Designing a nanobody against a BolA-like protein from Kickxellaceae

A polar protein surface is a demanding place to bind, because its charged and hydrogen-bonding groups are already satisfied by water. A binder must replace that water with partners of the right shape and chemistry. The site on this BolA-like protein from Kickxellaceae posed that problem with a helix rich in acidic and polar side chains, followed by a loop and a strand.

Target sequence: MVTADEIESLIQTNIGDIHKIQIEDVSGGCGSMFNVMIVSDKFKGLMRLKQHKLVHQALGDKMKELHALTLKLYTEEQYQKTVSESAEAADKSQ

Starting nanobody (VHH): EVQLVESGGGLVQAGESLRLSCAASGSLSSIYLTGWYRQPPGKQREGVAAIVRDRHINYAESVKGRFAISKANAKNTVYLQMNSLRPEDTAVYYCKVREGFFYYWGQGTQVTVSS

Predicted structure:
């Protein structure tokens, strides 16, 4: 069984320079299915496949215990763009 | 809000030890993540060690067996014991904490390991 705390510690150690991370167990607490969002400039200049590989390598042998892993990976610039677009949408709804 | 101050860096010879300290302005017992990171000359900042919920500890492969992270919650301090230092460990070392959804960084302390 994998926990969100274990995933966090592995990502914070093996990827390192993390601006933001969100980890959600979507298997009802069974620790087999996770949604993970990571913001880091370690992803800058990498193709999407290589970004995913970086995360899989960071999780190491814990990957074998997962049935599903959904990743949303951003650089800081990409993430800031999504935050700005959400703020504009919220402001217009007023 | 948490303020962090690192200390304990310096110049040492390969094979020697150093102990880094990170003093926090807030209570460390309420902190979700505490970690040490380093930026070698000309390289991106990289992870060294992290503690999550005072239970889950991980080390970068390059430091396993040589470095140890610990917390002294009563002293509001995080430590990094660095043994068997190598020139490759030369970097500015930073502590980081996460409280809620916010990350706080120290200003860094220089560690230089000469051959």
């Amino acid at each position: 069984m994998v926990t969100a705390d274990e995933i966090e510690s592995l990502i914070q150690t093996n990827i390192g320079d993390i601006h933001k991370i969100q980890i959600e167990d979507v298997s009802g607490g069974c620790g087999s299915m996770f949604n993970v969002m990571i913001v880091s400039d370690k992803f800058k200049g990498l193709m999407r496949l290589k970004q995913h590989k970086l995360v899989h390598q960071a999780l190491g042998d814990k990957m074998k215990e997962l049935h599903a892993l959904t990743l949303k990976l951003y650089t800081e610039e990409q993430y800031q763009k999504t935050v700005s677009e959400s703020a504009e949408a919220a402001d217009k709804s007023q | 809000e948490v303020q962090l101050v690192e200390s304990g860096g310096g110049l040492v010879q390969a094979g020697e030890s150093l102990r880094l300290s990170c003093a926090a302005s807030g209570s460390l017992s309420s902190i979700y993540l505490t970690g040490w990171y380093r930026q070698p000359p000309g390289k991106q900042r990289e992870g060294v060690a992290a503690i999550v919920r005072d239970r889950h500890i991980n080390y970068a492969e390059s430091v396993k067996g040589r470095f140890a992270i610990s917390k002294a919650n009563a002293k509001n301090t995080v430590y990094l014991q660095m043994n068997s230092l190598r020139p490759e460990d030369t970097a500015v070392y930073y502590c980081k904490v996460r409280e809620g959804f916010f990350y706080y960084w120290g200003q860094g302390t220089q560690v230089t390991v000469s051959s």

All structures and binding outcomes described here were computed, not measured. Residues are numbered sequentially along each chain, without an antibody numbering scheme. Each round altered the working design, the best one so far, and was judged against it.

Round 1. R53H and Y103V were made together. The binder's R53, in CDR2, had formed a salt bridge with target D5, and Y103, in CDR3, had hydrogen-bonded to target Q12. The variant's affinity was estimated to be far lower than that of the working design. No reliable complex emerged. Histidine is mostly uncharged and valine has no hydroxyl, but the loss could not be assigned to either change.

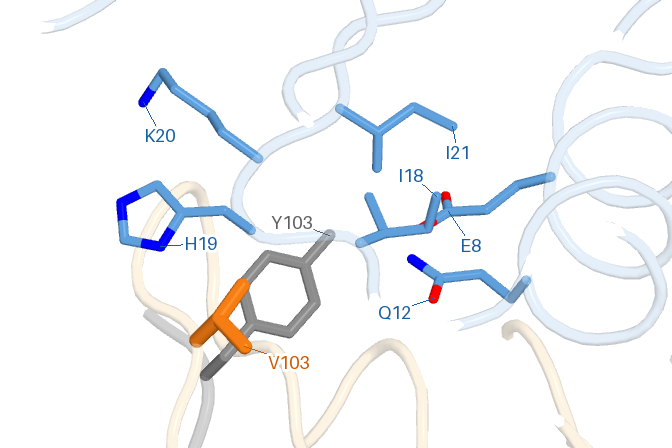
Y103V near target Q12 and H19, with the old side chain in gray, the new one in orange and target residues in blue. Only one of the repeated predictions is pictured each time, with dashes for its possible hydrogen bonds; a bond that most other predictions lack is treated as absent in the text.

Round 2. K96R and Y103L replaced CDR3 residues that both hydrogen-bonded to target Q12. The pair made for a worse predicted binder, whose position on the target was uncertain. Arginine kept the charge in a bulkier group, while leucine offered no side-chain hydrogen bond, and either might have disturbed the arrangement around Q12.

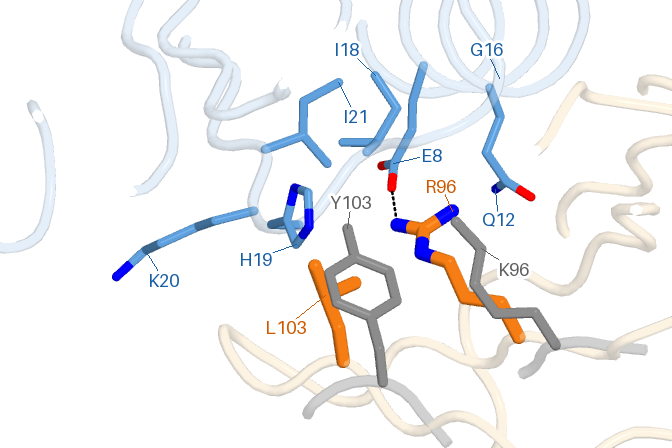
K96R and Y103L near target Q12, G16 and H19.

Round 3. R98H altered the CDR3 arginine paired with target E8, and Y103W enlarged the ring that bonded to Q12. After these changes, the predicted affinity was far lower, and no binding mode could be trusted. Loss of the salt bridge and crowding by tryptophan were both plausible causes.

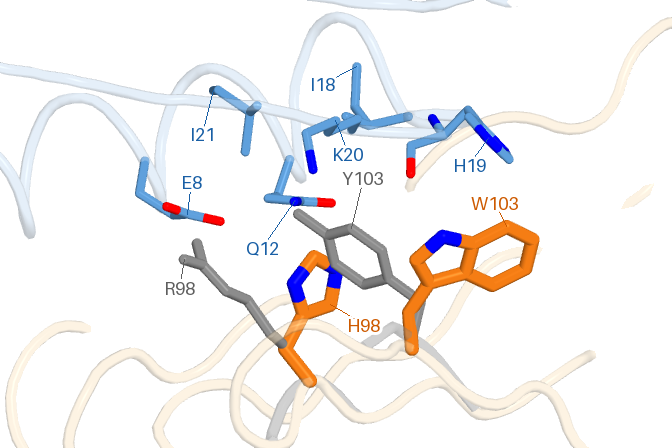
R98H and Y103W laid onto the earlier design's pose, near target E8, Q12 and H19.

Round 4. V52Q changed a CDR2 valine resting against target D5, E8 and S9, while K96N shortened the lysine that reached Q12. Affinity was estimated to be far below that of the working design. The complex was poorly defined. Glutamine may have been too long for the valine's place, or asparagine too short for the lysine's.

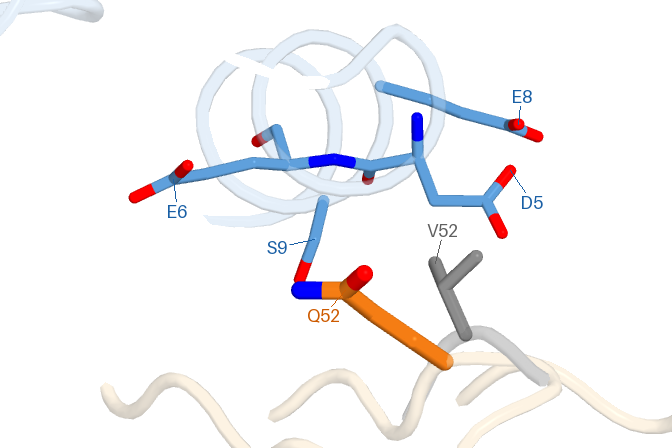
V52Q near target D5, E6, E8 and S9.

Round 5. H56R replaced a CDR2 histidine lying against target D5 and E6. The change made for a worse predicted binder, with no dependable placement. A positive charge looked well matched to these acidic neighbors, so the result suggested that arginine's size or shape mattered more.

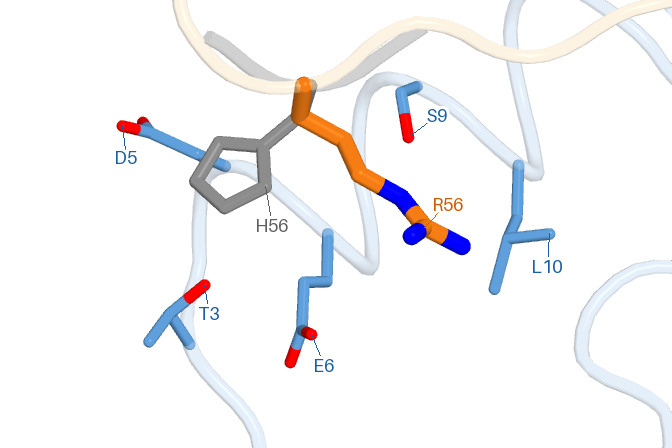
H56R near target D5, E6 and S9.

Round 6. L33M changed a CDR1 leucine that touched target Q12, and F101L changed a CDR3 residue with no steady contact. Afterward the predicted affinity was higher, and both changes entered the working design. M33 still touched Q12, framework Y37 now packed against it too, and L101 made no lasting contact. Flexible methionine may have allowed a closer fit around Q12, although its effect was not isolated.

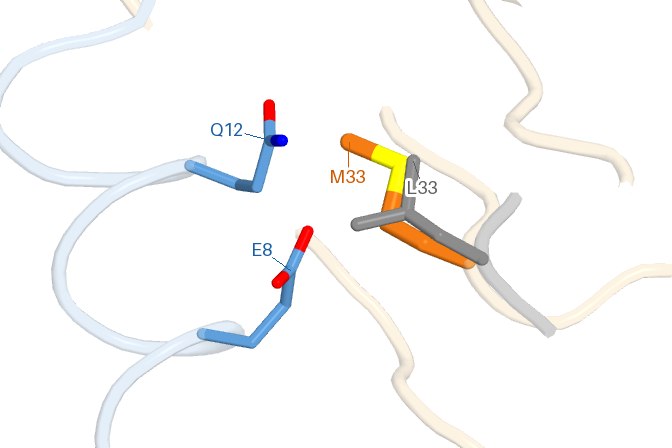
L33M near target E8 and Q12.

Round 7. H56K replaced the histidine beside target D5 and E6, whose backbone now also hydrogen-bonded to S9. The variant's affinity was estimated to be far lower than that of the working design, and it found no convincing pose. As with arginine, a long, positively charged side chain seemed ill suited to this position.

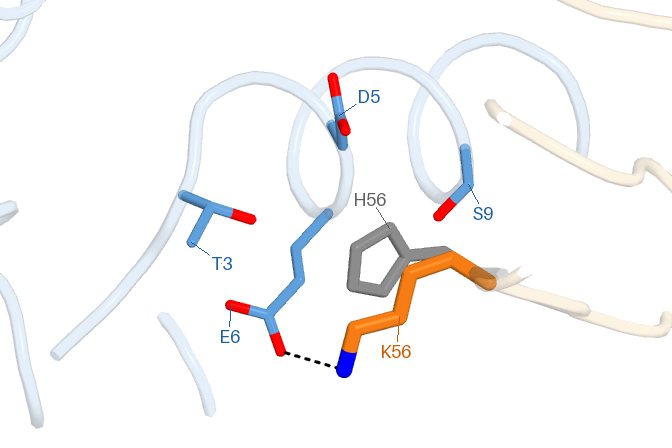
H56K near target D5, E6 and S9.

Round 8. A50V enlarged a CDR2 alanine that only grazed target S9, Q12 and T13, and F102T replaced a CDR3 residue without steady contacts. Together they made for a better predicted binder and were kept. V50 packed against those same helix residues, while T102 made no regular contact and the backbone bond from H56 to S9 was lost. Valine probably filled a small gap, though removing phenylalanine might also have helped.

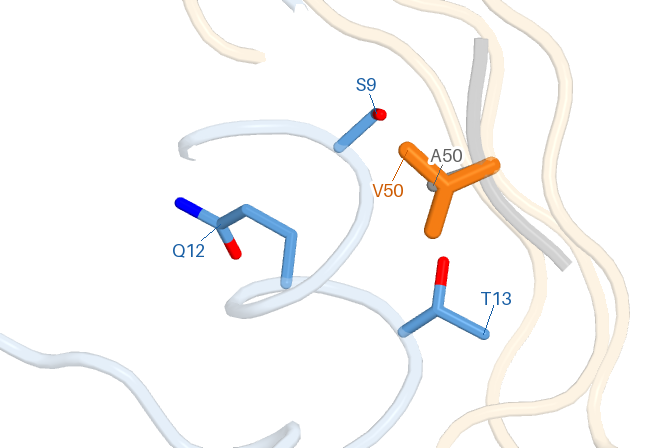
A50V near target S9, Q12 and T13.

Round 9. R53N replaced the arginine that packed against target D5 and formed a salt bridge with it. After the change, the predicted affinity was about the same, and the working design retained arginine. N53 kept the packing and hydrogen-bonded to D5, suggesting that a neutral donor could stand in for the charge.

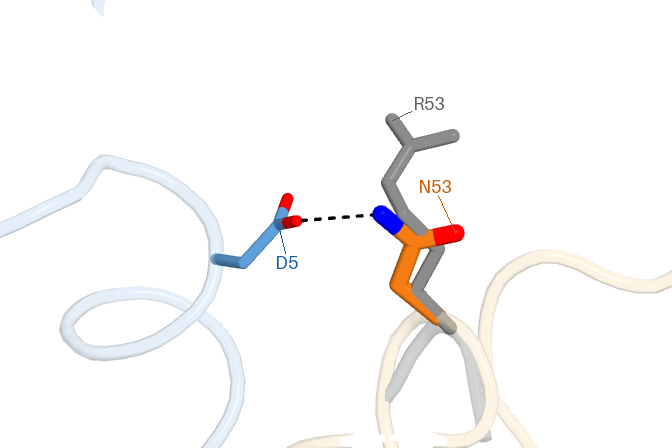
R53N beside target D5.

Round 10. V50Y replaced the valine against target S9, Q12 and T13, and Y59V replaced a CDR2 tyrosine that brushed T13. Affinity was estimated to be far lower than that of the working design. No credible complex formed. Tyrosine was probably too large for position 50, but Y59V may have contributed.

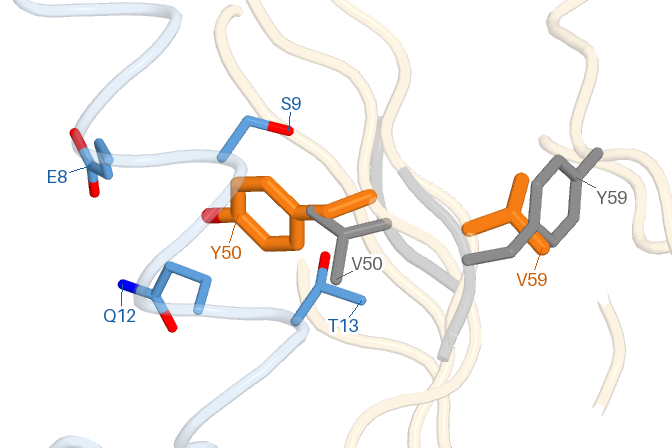
V50Y and Y59V near target S9, Q12 and T13.

Round 11. R53P removed the salt bridge to target D5, and Y59V again replaced the tyrosine at the edge of T13. These changes made for a much worse predicted binder. P53 scarcely reached D5, and V59 remained marginal at T13. Binder V52 also lost contact with target E8, as did N58 with L10. Proline cannot donate a hydrogen bond and may have distorted CDR2, though its share of the loss was unknown.

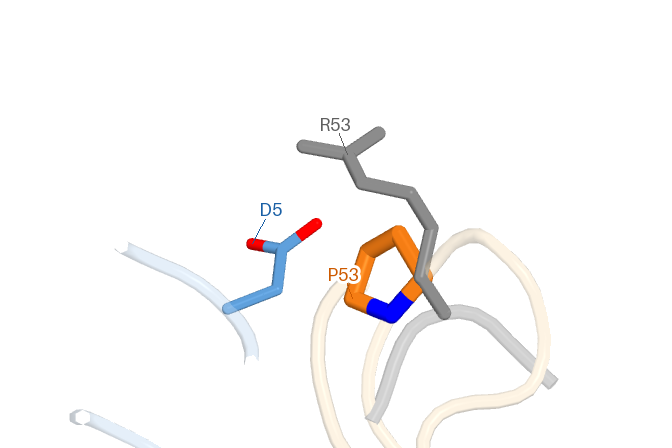
R53P beside target D5.

Round 12. V50Q and V52A altered the valines lying along the target helix from D5 to T13. Afterward the predicted affinity was far lower, and the binding mode was unresolved. A longer polar group at one position and a smaller group at the other probably spoiled the close fit.

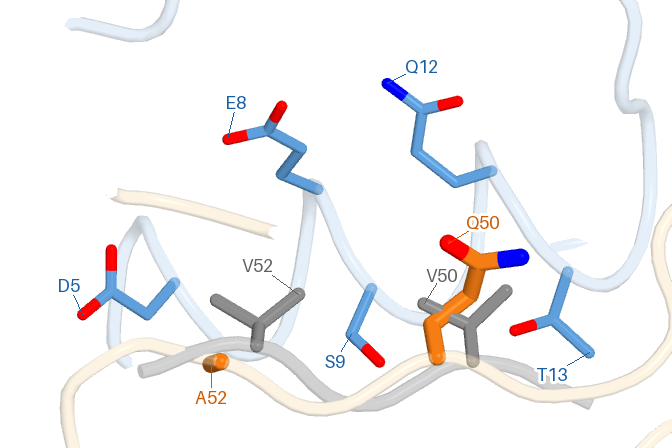
V50Q and V52A near target D5, E8, S9, Q12 and T13.

Round 13. Y103A trimmed the tyrosine that hydrogen-bonded to target Q12 and by now also lay against H19. The variant's affinity was estimated to be higher than that of the working design, which it replaced. A103 still touched H19 and formed a backbone-to-backbone hydrogen bond with it. The binder's M33 gained contact with E8, and N58 packed against S9 and bonded to T13, while Y32 released D5 and E8. Removing the ring apparently let CDR3 settle along the target strand, where L101 now bonded to the backbone of I21 and T102 to K20.

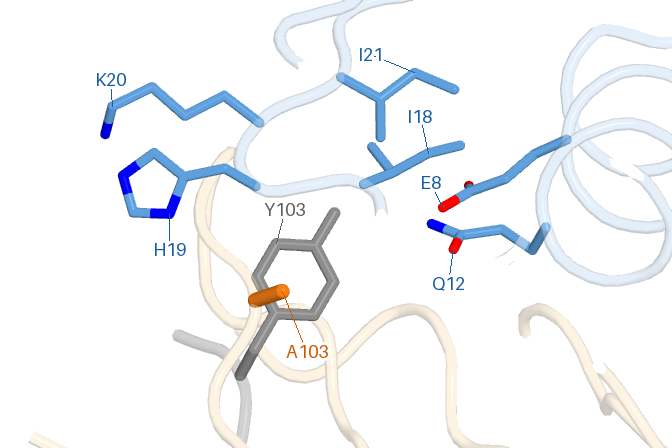
Y103A near target Q12, H19, K20 and I21.

Round 14. R98V removed the salt bridge to target E8, and L101M changed the leucine that bonded to the I21 backbone and touched Q22. The pair made for a much worse predicted binder. V98 had no steady contact, and M101 shifted to K20. The bonds from T102 to K20 and from A103 to H19 disappeared, and Y32 took over from M33 at E8. Either change might have loosened CDR3 from the strand.

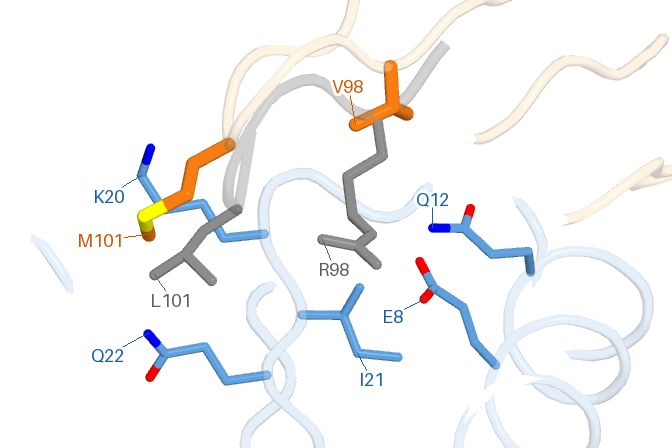
R98V and L101M near target E8, K20, I21 and Q22.

Round 15. I31V and T34V changed CDR1 residues that had no steady contact with the target. After these changes, the predicted affinity was lower. Neither valine gained a contact, while M33 lost target E8 and V50 lost T13. The effect was presumably indirect, and the contacts did not reveal its cause.

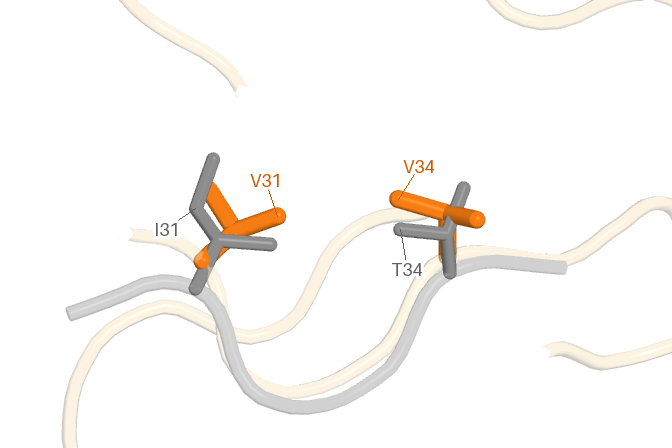
I31V and T34V, with no target residue close enough to be drawn.

Round 16. H56T replaced the histidine against target D5 and E6. Affinity was estimated to be close to that of the working design, so histidine stayed. T56 preserved these contacts, though N58 no longer packed against T13. Together with rounds 5 and 7, this suggested that the position accepted compact polar residues more readily than long cationic ones.

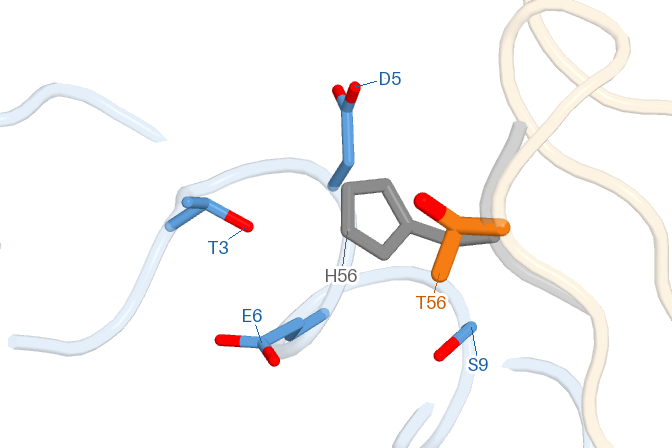
H56T near target D5, E6 and S9.

Round 17. T102S changed the threonine bonded to target K20, and A103Y restored tyrosine in place of the alanine paired with H19. The changes made for a worse predicted binder. Y103 regained Q12, and Y32 returned to D5 and E8, but S102 had no steady contact and the backbone bonds to H19 and I21 vanished. This largely reversed round 13, consistent with the ring obstructing strand pairing, although serine may have added to the loss.

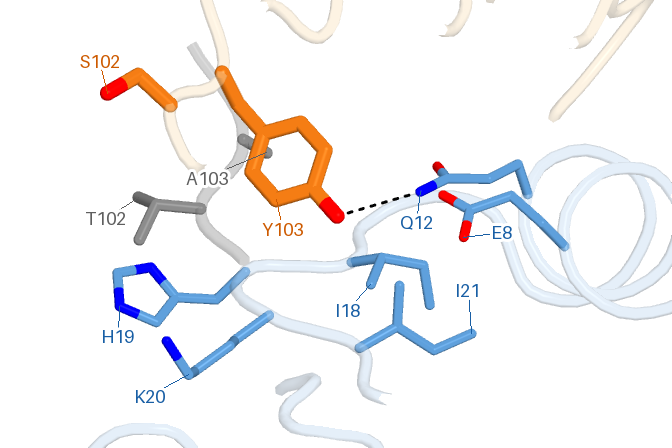
T102S and A103Y near target Q12, H19, K20 and I21.

Round 18. V52R replaced the valine against target D5, E8 and S9, and L101Y replaced the leucine beside I21 and Q22. Afterward the predicted affinity was far lower, with no well-defined complex. Both side chains had grown, and either could have crowded the interface, despite the acidic partners available to arginine.

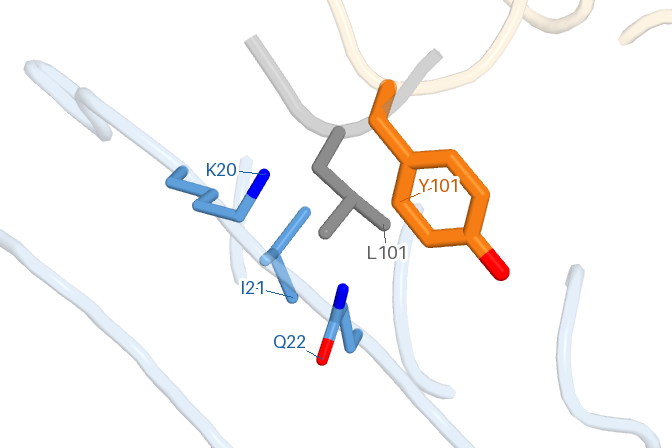
L101Y near target K20, I21 and Q22.

Round 19. R53N again replaced the arginine paired with target D5, this time with L101P at the contact with I21 and Q22. Affinity was estimated to be lower than that of the working design. N53 hydrogen-bonded to D5, and P101 kept leucine's contacts. Y32 returned to D5 and E8, but A103 stopped packing against H19 and N58 against S9. Since R53N had been neutral in an earlier design, proline's rigidity was the likelier cause.

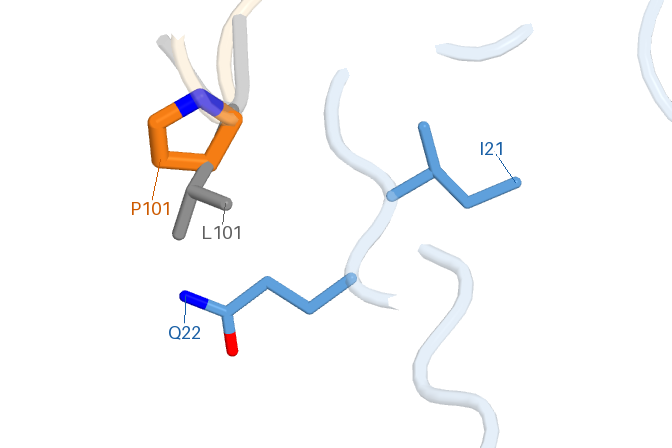
L101P beside target I21 and Q22.

The best design was the one from round 13, carrying L33M, A50V, F101L, F102T and Y103A. It was predicted to bind far better than the starting nanobody, with a confidently modelled interface.

Final sequence: EVQLVESGGGLVQAGESLRLSCAASGSLSSIYMTGWYRQPPGKQREGVAVIVRDRHINYAESVKGRFAISKANAKNTVYLQMNSLRPEDTAVYYCKVREGLTAYWGQGTQVTVSS

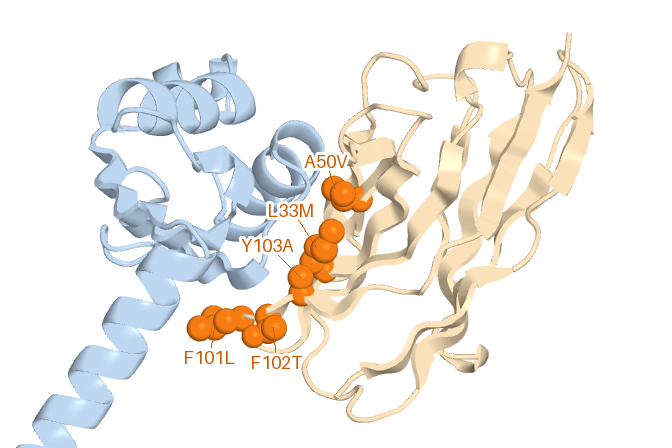
The final complex, with the target in pale blue, the binder in pale orange and side chains that differ from the start as orange spheres.

Along the target helix, the predictions favored close nonpolar packing, with valines at binder positions 50 and 52 and methionine at 33. Polar groups surrounded this packing: Y37 and K96 bonded to target Q12, N58 to T13, R98 to E8 and framework R45 to D17. Position 53 accepted arginine or asparagine as a donor to D5, and position 56 accepted histidine or threonine. Along the target strand, the predictions favored backbone pairing with H19 and I21, supported by leucine at 101, threonine at 102 and, most clearly, a small alanine at 103.

The predictions disfavored arginine or lysine at 56, despite the nearby acids, and tyrosine at 103. Variants with larger side chains at 50 or 52, proline at 53 or 101, or substitutions at 96 or 98 also fared poorly, though always alongside another change. Overall, they favored a snug fit to the helix and room for backbone pairing over added bulk or charge.